The target is a bacterial transporter, or possibly one domain of it.

Target sequence: MPDKDVAPLMNEQQTREPLHGVTLEQIVKSLVEFYGWEELGKCLDIKCFTLNPSVKSSLKFLRKTPWARRKVEHLYLASKKSDV

Starting minibinder: QSPAAIAEELTDYLPLIEVYIGEGDPSAQKGVNELYDLAKKFNKEVAESAKKLLKILKENPKNAEEAAKKELEELKERIEKAAQ

The predicted pose of the binder on its target:
């Protein structure tokens, strides 16, 4: 039975040090809570945030759309720096 | 807005429309409508392809997925050709 507490440093799904341990779902939920769907769509110019947006549809879109996922991750990291 | 920028925006709609088609979500029609309105400013053949896709989605909501995905691929090809 796989141990769910195995150190995530070996997990390729966590490809950047600043995002270590943060799921794409957590990122999207955080940005939506902070900006709202409307402002998020204006900031990133990504259709999944303007065309009947939901967390579920956004995750499906972002998982298949690497350029969009990178924009979302970059905004999230920028928002964390502003908290300093 | 340049023709190249319009072609890029049209292309950005496609993965999202595909997500909604696969889910049987009526937002697919909404997305194709928005794509059609933009395509009219760009290329008549692309606009007609988008209109055909919209008709497929409206007339066959339960059985449209394979036909709609096939037409979506043809729409992608027409956008790419028109963008040359």
């Amino acid at each position: 039975m796989p141990d769910k507490d195995v150190a995530p440093l070996m997990n390729e799904q966590q490809t950047r040090e600043p995002l270590h341990g943060v799921t794409l779902e957590q990122i999207v939920k955080s940005l939506v809570e902070f900006y709202g769907w409307e402002e998020l769509g204006k900031c990133l110019d990504i259709k999944c945030f303007t065309l009947n947006p939901s967390v579920k549809s956004s995750l499906k879109f972002l998982r298949k759309t690497p350029w969009a996922r990178r924009k979302v991750e970059h905004l999230y990291l920028a928002s964390k720096k502003s908290d300093v | 807005q340049s023709p190249a920028a319009i072609a890029e925006e049209l292309t950005d709609y496609l993965p999202l429309i595909e997500v909604y088609i696969g889910e049987g979500d009526p937002s697919a029609q909404k997305g194709v409508n928005e794509l059609y309105d933009l395509a009219k400013k760009f290329n008549k053949e692309v606009a007609e392809s988008a209109k055909k896709l919209l008709k497929i989605l409206k007339e066959n909501p339960k059985n449209a997925e394979e036909a709609a995905k096939k037409e979506l691929e043809e729409l992608k090809e027409r956008i790419e050709k028109a963008a040359q």

All structures and outcomes here come from computer models and have not been checked by experiment.

Problem: How does the binder fare with glutamate in place of Leu16, lysine in place of Glu23 and aspartate in place of Gly31?

Solution: It is a far poorer predicted binder, so the starting design remains the baseline. Leu16 originally nestles against target Lys47, Cys48, Leu51 and Phe61, while Glu23 forms a salt bridge with target Lys60. The variant cannot be placed reliably; buried charge and repulsion from Lys60 are plausible causes.

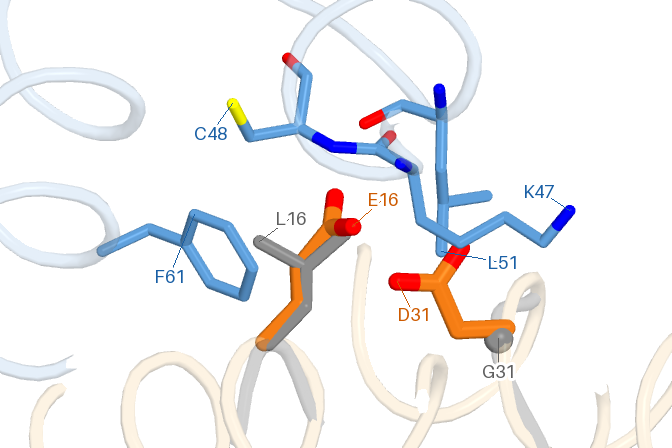
Glutamate in place of Leu16 and aspartate in place of Gly31, overlaid on the earlier pose, with old side chains gray, new ones orange and target Lys47, Cys48, Leu51 and Phe61 blue. The close-ups each come from a single predicted structure, whose polar contacts are dashed; only those that persist from model to model count as bonds in the text.

Problem: What about glutamine in place of Tyr13 and phenylalanine in place of Tyr20?

Solution: A large predicted gain makes this the baseline. Gln13 adds a hydrogen bond to target Lys47. Phe20 gives up tyrosine's hydrogen bonds to the target backbone at Leu51 and Asn52 but still rests against Leu51. Binder Asp25 gains a hydrogen bond to Asn52, and binder Glu34 takes over from Glu9 in pairing with Lys47. Neither replacement can be credited alone.

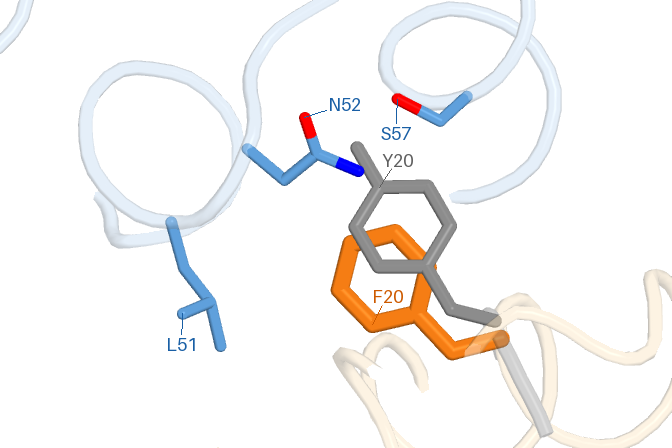
Phenylalanine in place of Tyr20, beside target Leu51, Asn52 and Ser57.

Problem: What does isoleucine in place of Pro15 do?

Solution: It is favored by the calculation and joins the baseline. Both residues touch target Phe61 and Lys64, but isoleucine probably offers more nonpolar surface and suits the helix better. The gain comes although binder Gln13 loses its hydrogen bond and binder Glu18 its salt bridge to Lys64.

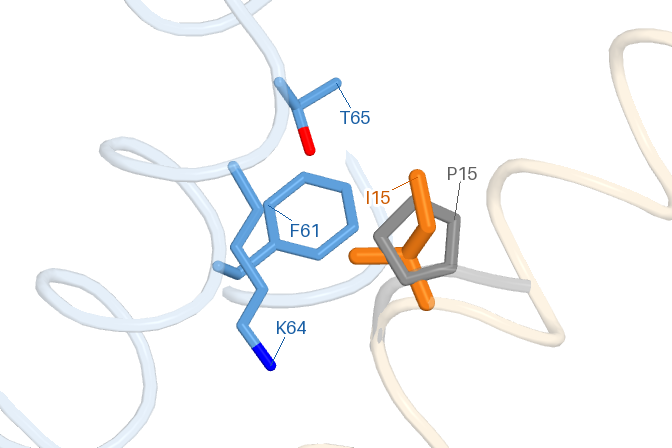
Isoleucine in place of Pro15, near target Phe61, Lys64 and Thr65.

Problem: What follows from phenylalanine in place of Leu16, valine in place of Phe20 and asparagine in place of Glu23?

Solution: This trial is strongly disfavored by the calculation. Two of the binder's contacts with target Leu51 change size, and the charge facing target Lys60 disappears. With no dependable model of the complex, the blame cannot be divided.

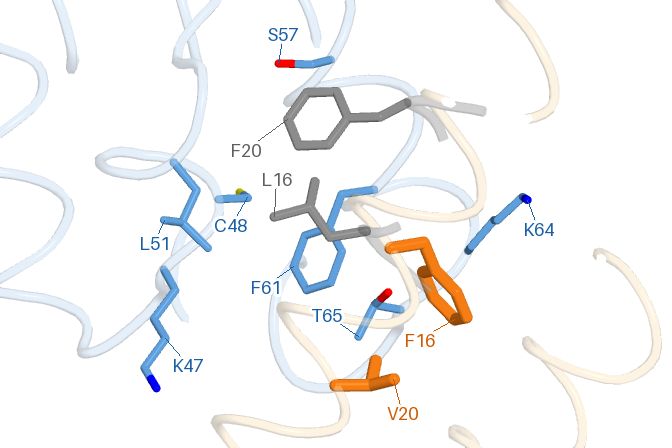
Phenylalanine in place of Leu16 and valine in place of Phe20, around target Cys48, Leu51 and Phe61.

Problem: How about serine in place of Val19 and leucine in place of Phe20?

Solution: The predicted loss is large. In the baseline, Val19 lies against target Ser57 and Lys60, and Phe20 against target Leu51. The smaller side chains may cover too little of this surface, though the variant's placement is uncertain.

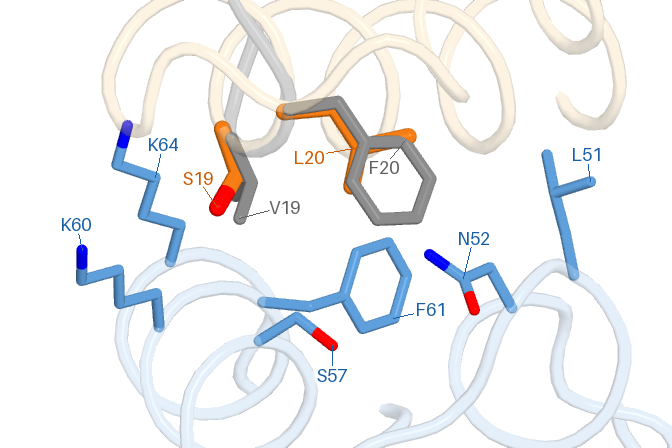
Serine in place of Val19 and leucine in place of Phe20, overlaid on the earlier pose near target Leu51, Ser57 and Lys60.

Problem: What happens with glutamine in place of Glu34, on the binder's second helix?

Solution: It is predicted to be tolerated, with no clear change, and the baseline keeps Glu34. The salt bridge to target Lys47 gives way to glancing contact, suggesting that this charge pair contributes little.

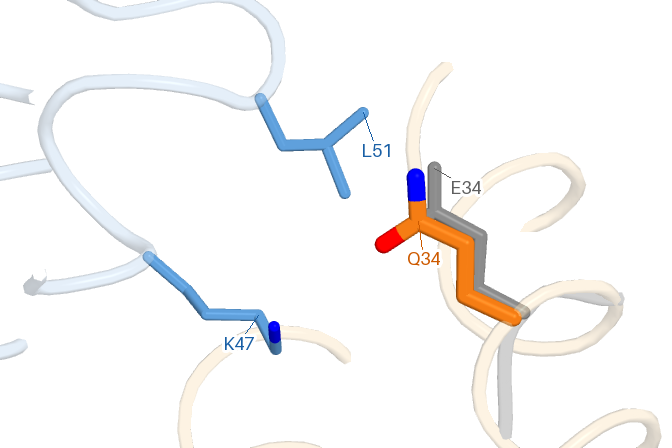
Glutamine in place of Glu34, beside target Lys47 and Leu51.

Problem: And glutamine in place of Glu8 with phenylalanine in place of Leu16?

Solution: The pair is predicted to be very damaging. Glu8 has no consistent target partner, whereas Leu16 sits at the heart of the interface. No trustworthy arrangement emerges, but an aromatic ring may be too bulky between target Cys48, Leu51 and Phe61.

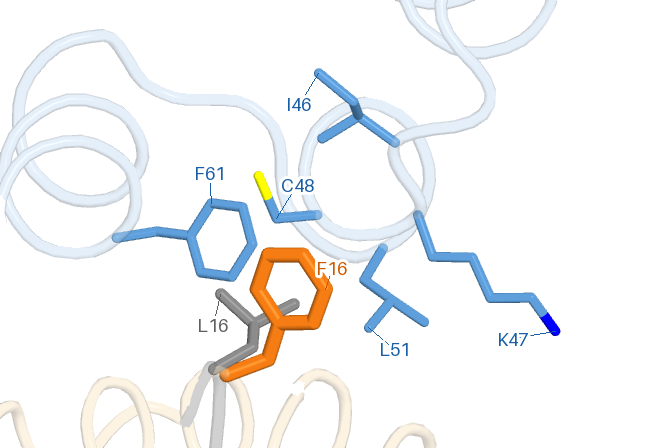
Phenylalanine in place of Leu16, among target Lys47, Cys48, Leu51 and Phe61.

Problem: How does arginine in place of Ile15 compare?

Solution: It gives a much poorer predicted binder. Isoleucine lies against target Phe61 and Lys64, and arginine would bring positive charge close to that lysine. This may be why the variant finds no convincing fit.

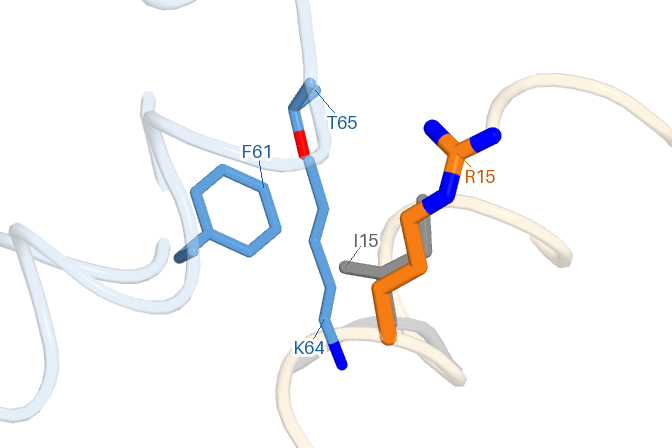
Arginine in place of Ile15, near target Phe61, Lys64 and Thr65.

Problem: What comes of serine in place of Asp12, aspartate in place of Glu23 and alanine in place of Ser27?

Solution: Together they are predicted to be advantageous, and all three enter the baseline. Position 12 trades a hydrogen bond with target Trp67 for contact with target Phe61. The shorter Asp23 keeps the salt bridge to target Lys60, and Ala27 touches target Asn52 without serine's hydrogen bond. These contacts do not readily explain the gain.

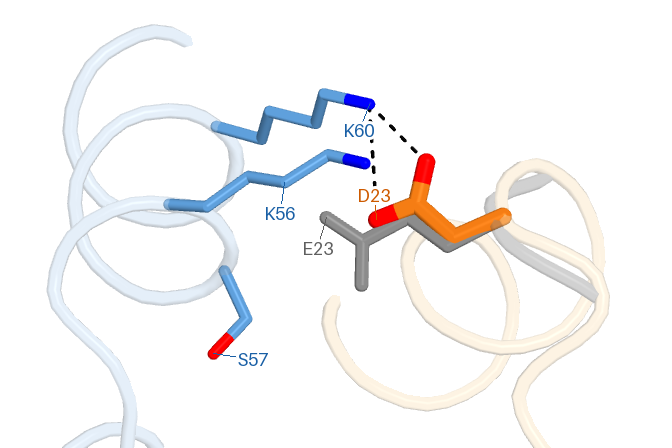
Aspartate in place of Glu23, near target Lys56, Ser57 and Lys60.

Problem: What about alanine in place of Glu9 and valine in place of Phe20?

Solution: The calculation strongly disfavors them. Glu9 only grazes target Lys47, so alanine gives up little there. Phe20, however, covers target Leu51 and Asn52, while valine scarcely reaches Leu51, making it the likelier cause. Binder Gln13 also loses contact with Lys47.

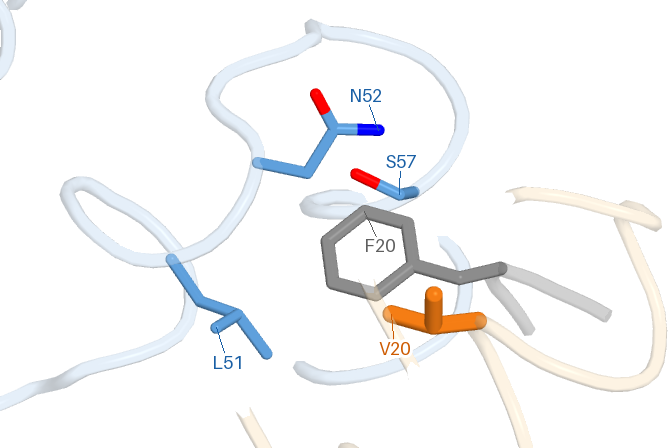
Valine in place of Phe20, beside target Leu51, Asn52 and Ser57.

Problem: How do phenylalanine in place of Asp23 and isoleucine in place of Gly31 fare?

Solution: They bring a large predicted loss. The acid that pairs with target Lys60 is gone, and bulk appears where glycine just brushes target Leu51. Either could matter, as the modelled complex is unreliable.

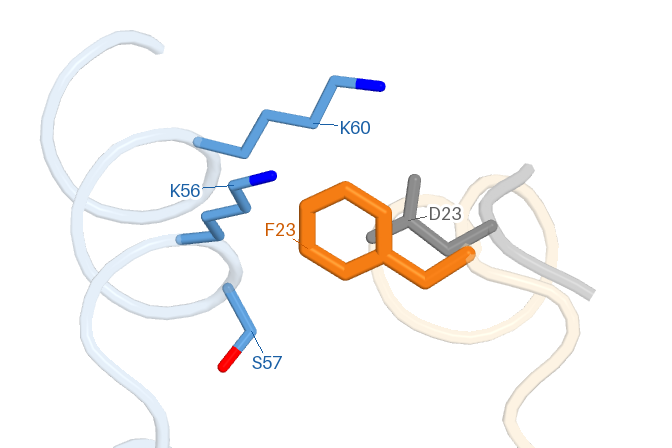
Phenylalanine in place of Asp23, near target Lys56, Ser57 and Lys60.

Problem: What is the effect of glutamate in place of Leu16 and glutamate in place of Asp23?

Solution: This is a far poorer predicted binder, with no well-defined placement. Glu23 pairs with target Lys60 in earlier baselines, so suspicion falls on Glu16, which would push a charge into leucine's largely nonpolar site.

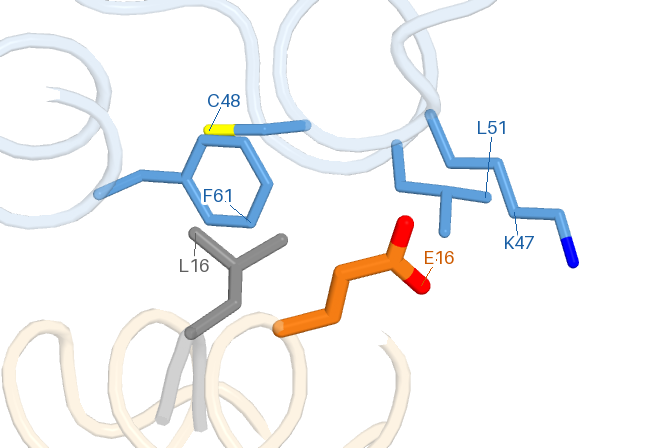
Glutamate in place of Leu16, among target Lys47, Cys48, Leu51 and Phe61.

Problem: And glutamine in place of Phe20, again with glutamate in place of Asp23?

Solution: The trial is predicted to be severely damaging. Position 23 stays acidic, but a polar amide is probably a poor substitute for the ring against target Leu51 and Asn52. The new contacts are too uncertain to read.

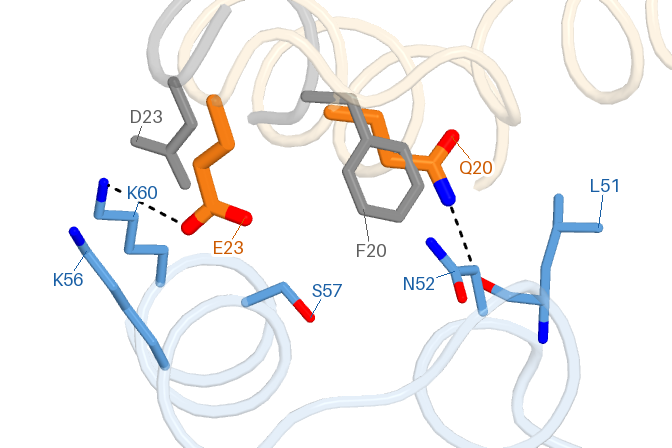
Glutamine in place of Phe20 and glutamate in place of Asp23, near target Leu51, Asn52 and Lys60.

Problem: What do leucine in place of Glu8 and tyrosine in place of Asp23 do?

Solution: The combination is heavily disfavored by the calculation. Glu8 merely skims target Trp67, so losing Asp23's salt bridge to target Lys60 seems more important, although there is no reliable structure to check.

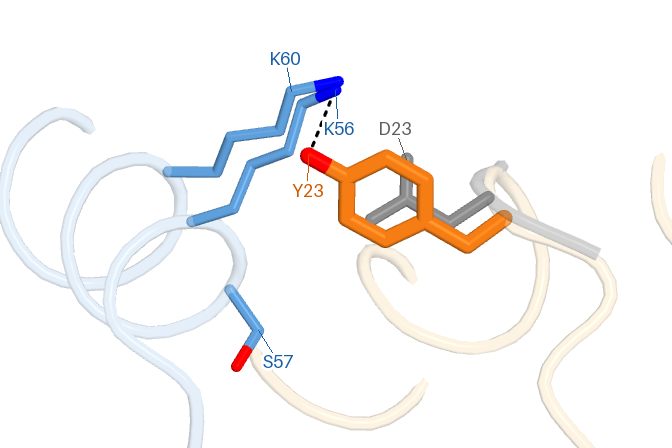
Tyrosine in place of Asp23, near target Lys56, Ser57 and Lys60.

Problem: How does leucine in place of Val19 fare?

Solution: On its own, it causes a large predicted loss. Valine fits against target Ser57 and Lys60; leucine keeps Lys60, leaves Ser57 and reaches target Phe61 and Lys64. Both are hydrophobic, so shape probably makes the difference.

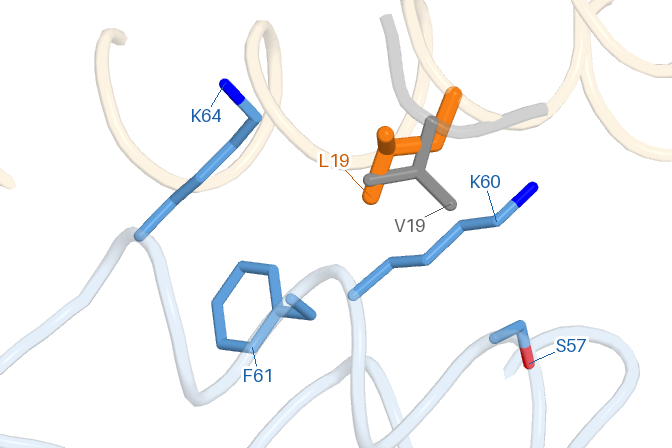
Leucine in place of Val19, among target Ser57, Lys60, Phe61 and Lys64.

Problem: What happens with glutamine in place of Asp23?

Solution: The result is a poorer predicted binder, and Asp23 stays. Neutral glutamine lies against target Lys56 and Ser57 instead of pairing with target Lys60, which suggests that the negative charge is useful.

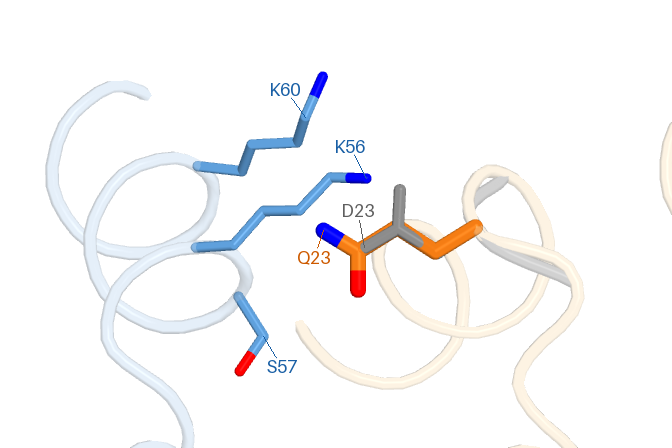
Glutamine in place of Asp23, with the old binder overlaid on the new pose, near target Lys56, Ser57 and Lys60.

The best design overall carries Ser12, Gln13, Ile15, Phe20, Asp23 and Ala27, and is a far better predicted binder than the starting one.

Final sequence: QSPAAIAEELTSQLILIEVFIGDGDPAAQKGVNELYDLAKKFNKEVAESAKKLLKILKENPKNAEEAAKKELEELKERIEKAAQ

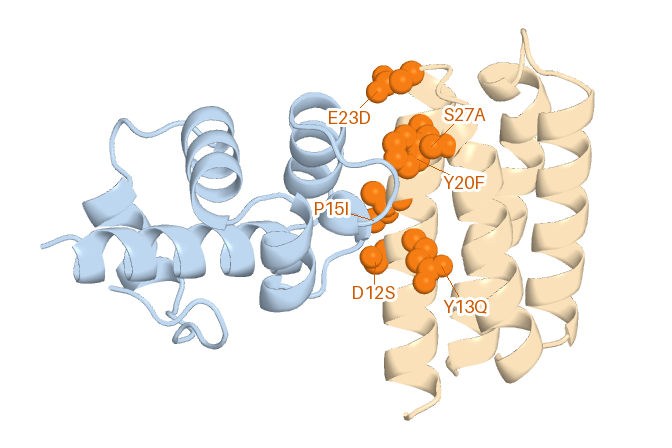
The final complex, with the target pale blue, the binder pale orange and side chains that differ from the start as orange spheres.

The predictions favor a closely fitted nonpolar face on the binder's first helix. That means Leu16 against target Lys47, Cys48, Leu51 and Phe61, Ile15 against target Phe61 and Lys64, a compact Val19 against target Ser57 and Lys60, and the ring of Phe20 over target Leu51 and Asn52. Beside this face, they favor an acid at binder position 23 to pair with target Lys60, while the charge at binder position 34 appears dispensable.

The clearest things to avoid in the binder, according to single replacements in the models, are arginine at 15, leucine at 19 and glutamine at 23. Combined replacements also argue, less directly, against charge or aromatic bulk at 16, smaller or polar substitutes for Phe20, and aromatic rings at 23.